# A minibinder against a YolD-like family protein

The starting design was a 94-residue minibinder whose strands and adjoining loops rested against a YolD-like family protein from Halanaerobiaceae.

Target sequence: MLKDRGNKKWTGLMLTEHRKALRKIWEHRNDIDKPVLDEQQLERLDILIKEAIRDQFKVKMVYYDQRRLYELEGKVSIKGSSLYLDNKSLDKDNIIDLVLI

Starting binder sequence: DIEYEEERRFTIYRRNDDDDDEYEVEQYSYALITIYRIRGRYYLDSSILILKPRGLDIYAVTAVGNSIEDALENLKEAIKREVGVDVVRIVEEQ

This is the structural model for those sequences.
Amino acid sequence: MLKDRGNKKWTGLMLTEHRKALRKIWEHRNDIDKPVLDEQQLERLDILIKEAIRDQFKVKMVYYDQRRLYELEGKVSIKGSSLYLDNKSLDKDNIIDLVLI
Amino acid sequence: DIEYEEERRFTIYRRNDDDDDEYEVEQYSYALITIYRIRGRYYLDSSILILKPRGLDIYAVTAVGNSIEDALENLKEAIKREVGVDVVRIVEEQ
Repeated sequence: MLKDRGNKKWTGLMLTEHRKALRKIWEHRNDIDKPVLDEQQLERLDILIKEAIRDQFKVKMVYYDQRRLYELEGKVSIKGSSLYLDNKSLDKDNIIDLVLI
Repeated sequence: DIEYEEERRFTIYRRNDDDDDEYEVEQYSYALITIYRIRGRYYLDSSILILKPRGLDIYAVTAVGNSIEDALENLKEAIKREVGVDVVRIVEEQ
């Protein structure tokens, strides 16, 4: 046990562990569950993805990643069996919304 | 050593015999195909977009032939084996 050389050292150890806990809470304060899309919304997205790839449109998308939503912009492409936005590999199931621009 | 490489865009048509018209041909999917040549043989690396009830899937299917046309015919058989679809035509897009 760290012996008391003043409240500052023990307070520092408690503050470090407390600060880690608070940082974790703060970092997750805006976490959300993945939005659930109905069948019509999913079909619309699939058509837009196909059009964006086929006609090489630039897109703006809402993408779910690690409990957060992000607005991303770029060109959608495919290679092998994978979907990309520019150089970022995407999970199609995490695309929430898409607009051709 | 790759002697030739080009990326081309195709529409894939399949036979649909569950519709009102028997043997109806329909547009099935879009394909982005990288065509390259090594030692006189043409290779197709195809990314095929397929709409399913759950959503859009992407399949990687390859084929090889003695010409681009031959390789495309072999791609039809590869799609049948790997995806389970009877392809009627693979038509290059403008």

Binder residues Leu32, Ser47, Leu49 and Ile58 gathered around Ile78 on a target strand, while binder Ala60 lay over the target's Gly80 and Ser81. The binder's Tyr30, Leu49, Leu51 and Leu56 lined a target helix from Asp46 to Arg54. Binder Glu93 formed a salt bridge with that arginine, and binder Arg9 touched target Gln56.

All structures and outcomes here were computed rather than measured, and real binding may differ.

## L49K

Lysine in place of Leu49, on the binder's third strand, made predicted binding much weaker. The leucine had rested against target Lys50, Ile53 and Ile78, whereas the variant could not be placed reliably. A positive charge was probably ill suited to a site between two isoleucines and another lysine. The starting sequence remained the working design.

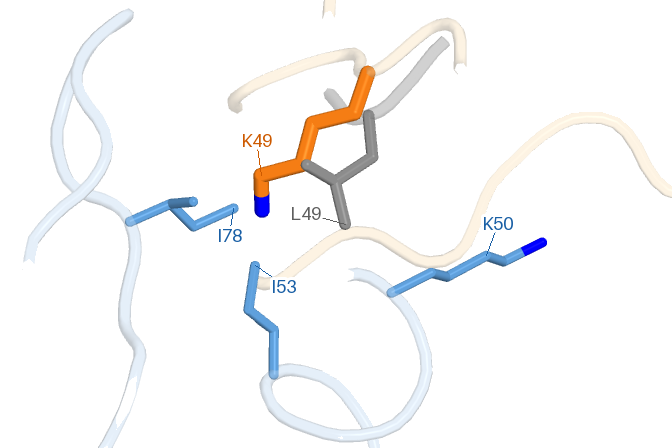
L49K is overlaid on the earlier pose, with the old side chain gray, the new one orange, and target Lys50, Ile53 and Ile78 blue. These views use one predicted model apiece and draw its polar contacts as dashes; the description keeps to bonds found in a majority of the models.

## S47Y

The S47Y substitution, on the same strand, was predicted to be highly damaging. Serine had touched target Ile78 and hydrogen-bonded to the backbone of target Gly80. With tyrosine, no dependable complex emerged, suggesting that an aromatic ring could not fit where a small hydroxyl approached the target's main chain.

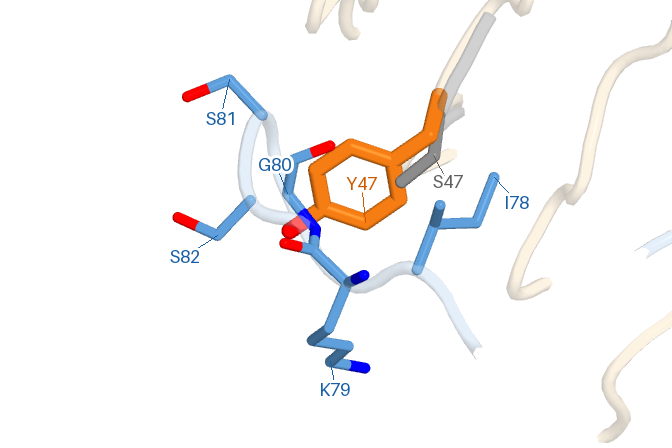
S47Y is superimposed on the earlier pose beside target residues Ile78 to Ser82.

## Q27F

Replacing the binder's loop residue Gln27 with phenylalanine was strongly disfavored by the calculation. Glutamine had only grazed target Lys50 and Arg54, yet the variant's position became uncertain. Such light contacts did not explain so large a loss.

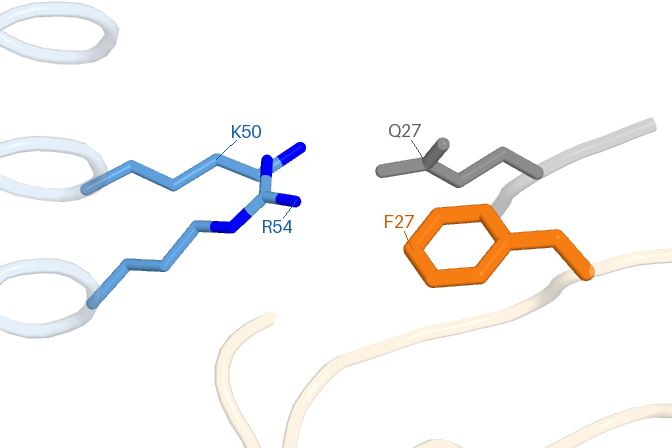
Q27F is shown with target Lys50 and Arg54.

## L56R

The L56R variant came out far behind in the prediction. In the loop before the binder's fourth strand, Leu56 had nestled against target Asp46, Ile49 and Lys92, with a backbone hydrogen bond to Asp46. Arginine left the binding arrangement unresolved, perhaps because its charged tip suited neither the nonpolar Ile49 nor the positive Lys92.

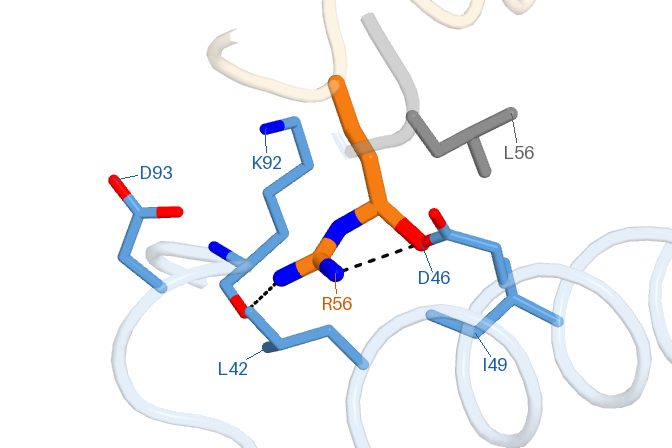
L56R appears among target Leu42, Asp46, Ile49, Lys92 and Asp93.

## Y30W and I58T

Together, Y30W on the binder's second strand and I58T on its fourth produced a large predicted loss. Tyr30 had covered target Ile53 and Arg54, and Ile58 had met target Ile78, Ser81 and Leu83. The variant had no trustworthy placement. Tryptophan's bulk or threonine's smaller nonpolar surface could have been responsible, but neither was tested alone.

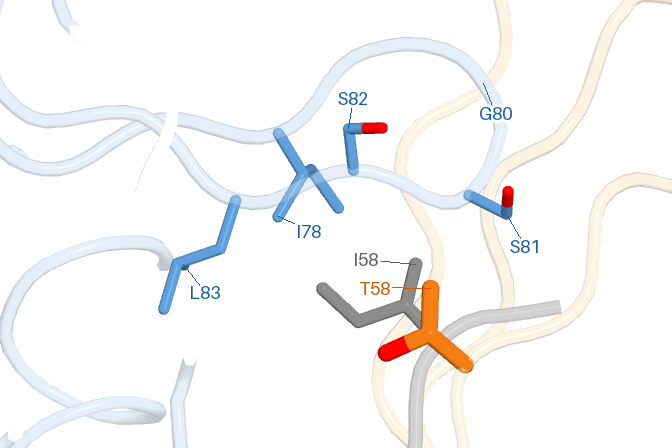
I58T is laid onto the earlier pose near target Ile78, Ser81 and Leu83.

## L49V

Shortening binder Leu49 to valine was predicted to be tolerated, with essentially no change, and was not carried forward. Valine kept the contact with target Ile78 but no longer reached Lys50 or Ile53. Meanwhile, binder Arg9 gained a hydrogen bond to the backbone of target Arg54, and binder Leu56 met target Lys50. Set beside L49K, this suggested that nonpolar character mattered more than reach.

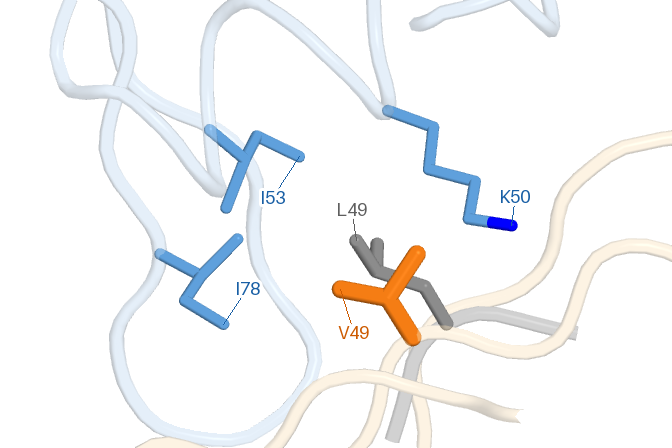
L49V is shown with target Lys50, Ile53 and Ile78.

## G55P

With proline replacing Gly55 in the binder's loop, predicted binding was much stronger, and this variant became the working design. Both residues merely brushed target Asp46 and Lys92. The new contacts arose next door, where binder Arg54 settled against target Leu42 and Glu43 and formed a salt bridge with Asp46. Proline restricts a backbone that glycine leaves flexible, so it may have held the loop in a shape that presented the arginine to the helix.

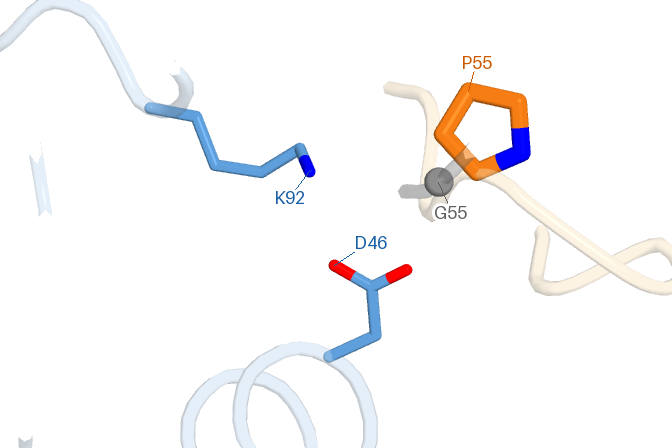
G55P is shown near target Asp46 and Lys92.

## A60L

The A60L substitution on the binder's fourth strand came out behind the new working design in the prediction. Alanine had lain against target Gly80 and Ser81, while leucine retained only Gly80. These small residues probably offered no pocket for a larger side chain, and alanine was kept.

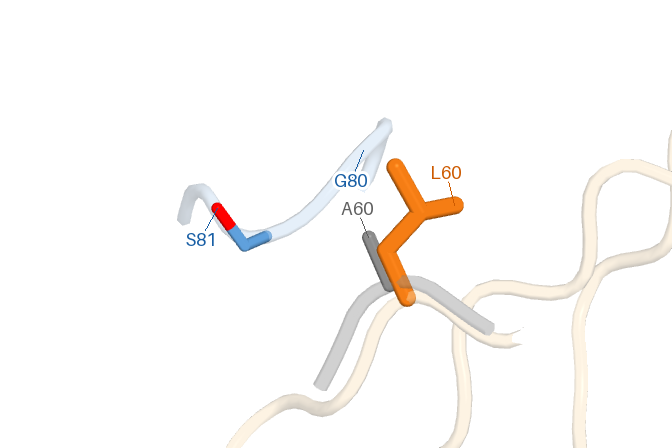
A60L appears beside target Gly80 and Ser81.

## L49E

Glutamate at binder position 49 caused a severe predicted loss. Leucine's contacts with target Lys50, Ile53 and Ile78 gave way to an ill-defined complex, even though glutamate could in principle pair with the lysine. With both charges disfavored and valine tolerated, the likely cost was burying a charged group near the isoleucines.

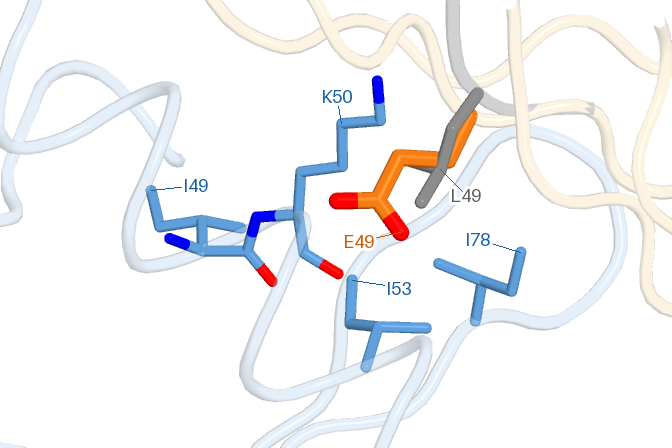
L49E is overlaid on the earlier pose with target Ile49, Lys50, Ile53 and Ile78.

## S47W and A60Y

The calculation strongly disfavored the combination of S47W and A60Y. The binder's small Ser47 and Ala60 had together contacted target Ile78, Gly80 and Ser81, and the aromatic pair yielded no credible docking arrangement. Crowding would agree with the earlier S47Y and A60L results, although each substitution's share was unknown.

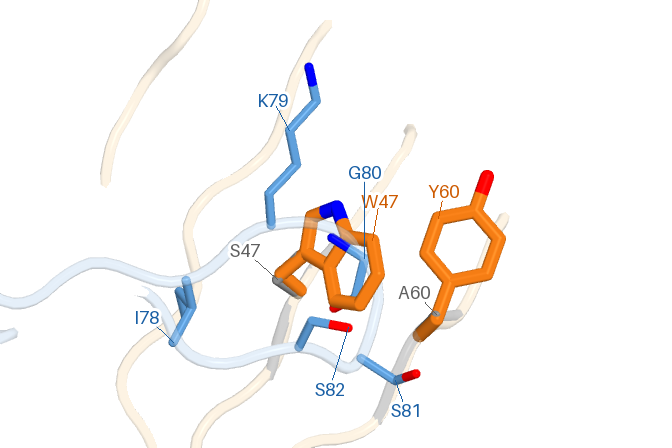
S47W and A60Y are placed on the earlier pose along target residues Ile78 to Ser82.

## I58K

Predicted binding fell sharply when binder Ile58 became lysine. Isoleucine had fitted against target Ile78, Ser81 and Leu83, but the variant could not be positioned with any certainty. This largely hydrophobic patch presumably offered little compensation for stripping water from a charged amine.

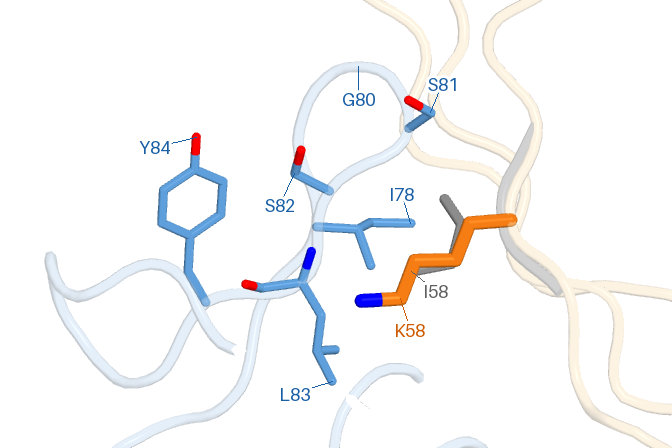
I58K is superimposed on the earlier pose near target Ile78, Ser81, Leu83 and Tyr84.

## R54K

Exchanging the binder's Arg54 for lysine made predicted binding weaker. From its loop, arginine had formed salt bridges with target Glu39 and Asp46 and leaned on Leu42 and Glu43, despite the nearby positive charge of target Lys92. Lysine engaged only Glu43, through contact and a salt bridge, and binder Leu49 lost touch with target Lys50. Arginine's broad guanidinium group seemed better able to span this acidic stretch.

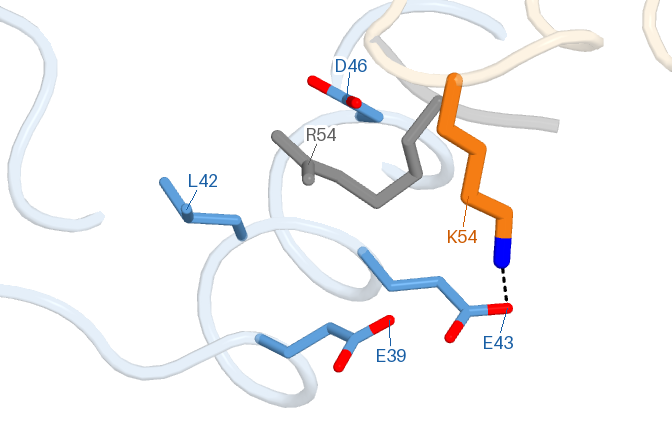
R54K is shown with target Glu39, Leu42, Glu43 and Asp46.

## L56R alongside Pro55

Tried in the proline-containing loop, L56R was again predicted to be very damaging. This time a complex was defined, in which arginine touched target Asp46 and Lys92 and formed a salt bridge with Asp46. However, it lacked leucine's contact with target Ile49 and the backbone hydrogen bond to Asp46. Binder Tyr30 gained target Lys50, but binder Leu49 and Arg54 lost target Ile53 and Glu43, respectively. The new ion pair apparently could not replace leucine's fit.

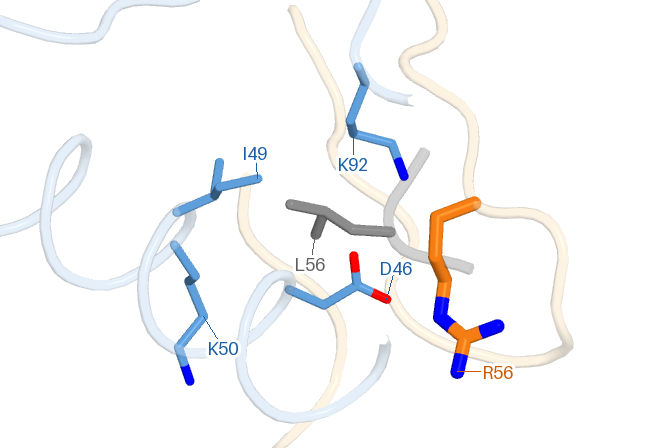
L56R appears with target Asp46, Ile49, Lys50 and Lys92.

## Y59N

The Y59N substitution on the binder's fourth strand was predicted to be advantageous and entered the working design. Asparagine, like tyrosine, scarcely reached target Gly80. Elsewhere, binder Glu26 and Leu56 gained backbone hydrogen bonds to target Lys50 and Lys92, respectively, and binder Tyr30 met Lys50. Binder Arg54 no longer sat near the like charge of Lys92, while binder Leu49 parted from target Ile53 and binder Ala60 from target Ser81. The benefit was probably indirect, through a shift in how the binder sat.

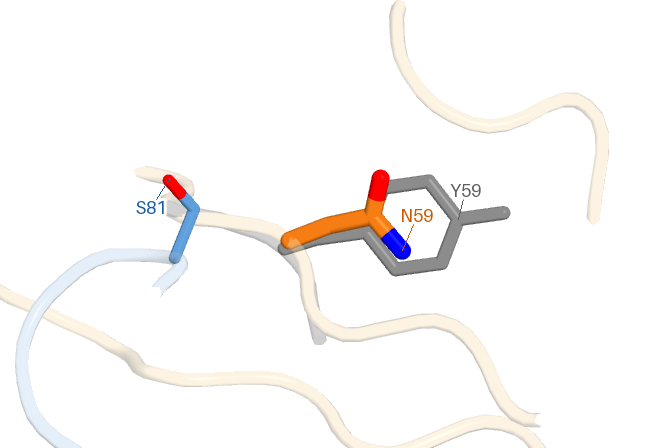
Y59N is shown with target Ser81.

## Y30E

Changing binder Tyr30 to glutamate left the variant far behind in the prediction. Tyrosine had spanned target Lys50, Ile53 and Arg54, whereas glutamate reached only Arg54, forming a salt bridge. Binder Ala60 regained target Ser81, but binder Glu26, Leu51 and Glu93 lost their respective interactions with target Lys50, Ile47 and Arg54 (packing, in the last two cases). The ring's coverage of the helix seemed worth more than a complementary charge.

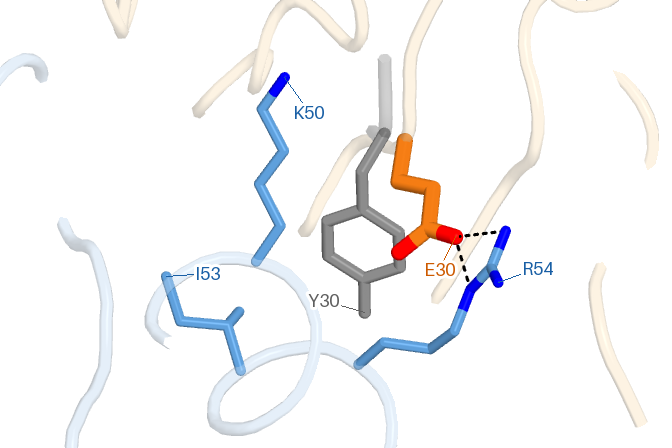
Y30E appears beside target Lys50, Ile53 and Arg54.

## Q27L

The Q27L variant came out about level in the prediction, so the working design kept glutamine. Binder Gln27 had skimmed target Ile47 and Lys50, and leucine made a backbone hydrogen bond to Lys50, which requires no particular side chain. Leucine was thus tolerated where phenylalanine had not been, although the two were tested in different backgrounds.

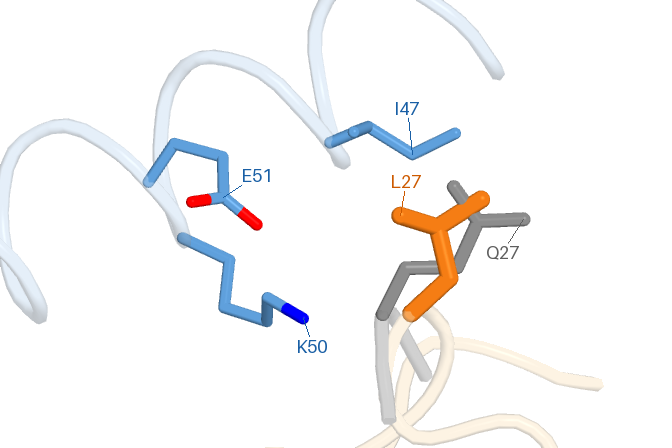
Q27L is shown with target Ile47, Lys50 and Glu51.

## L32V and D57Q

Combining L32V on the binder's second strand with D57Q on its fourth brought a predicted gain, and both were retained. Valine preserved leucine's contact with target Ile78. Asp57 had been in marginal contact with target Lys92, and Gln57 made no consistent contact. Valine's preference for strands or the removal of a charge may have helped, but the contacts did not explain the gain, and neither substitution was isolated.

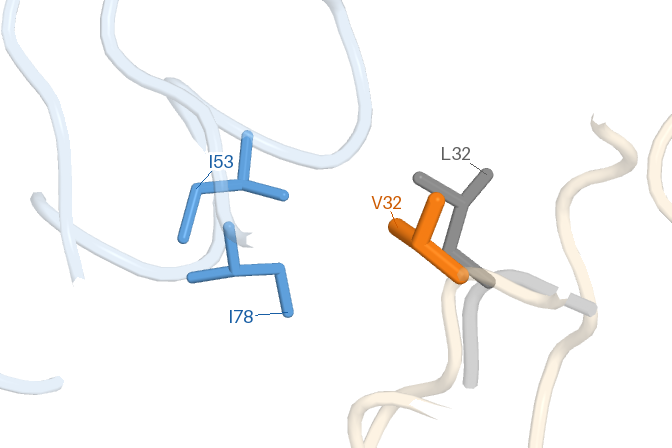
L32V is shown near target Ile53 and Ile78.

## The resulting design

The best design overall carried L32V, G55P, D57Q and Y59N. Its interface was confidently modelled, and its predicted binding was much stronger than that of the starting design.

Final binder sequence: DIEYEEERRFTIYRRNDDDDDEYEVEQYSYAVITIYRIRGRYYLDSSILILKPRPLQINAVTAVGNSIEDALENLKEAIKREVGVDVVRIVEEQ

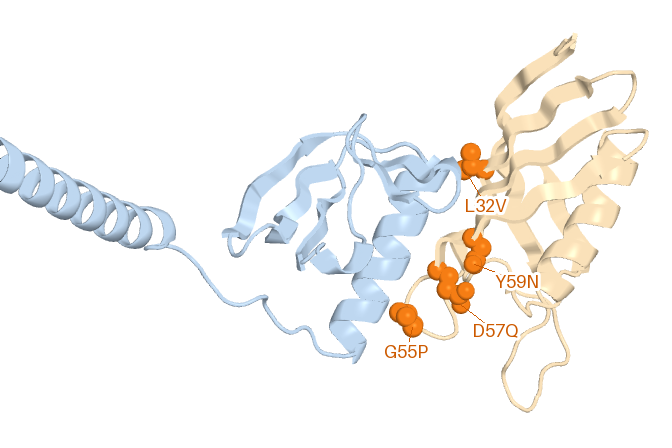
The whole final complex shows the target in pale blue, the binder in pale orange, and side chains that differ from the start as orange spheres.

## What this target wants from a binder

The predictions favored hydrophobic cover for the target's Ile78, Leu83 and adjoining helix. On the binder, this meant isoleucine at 58, leucine at 56, leucine or valine at 32 and 49, and tyrosine at 30. Near target Gly80, they favored small side chains, namely Ala60 and the hydrogen-bonding Ser47. At the acidic end of the helix, binder position 54 did better with arginine than lysine, apparently supported by Pro55. Like Asn59, that proline showed how a residue with little direct contact could improve predicted binding.

The calculations argued against charges at binder positions 49, 56 and 58, glutamate at 30, bulk at 47 and 60, and phenylalanine at 27. At positions 30 and 56, a new salt bridge did not make up for the packing it displaced.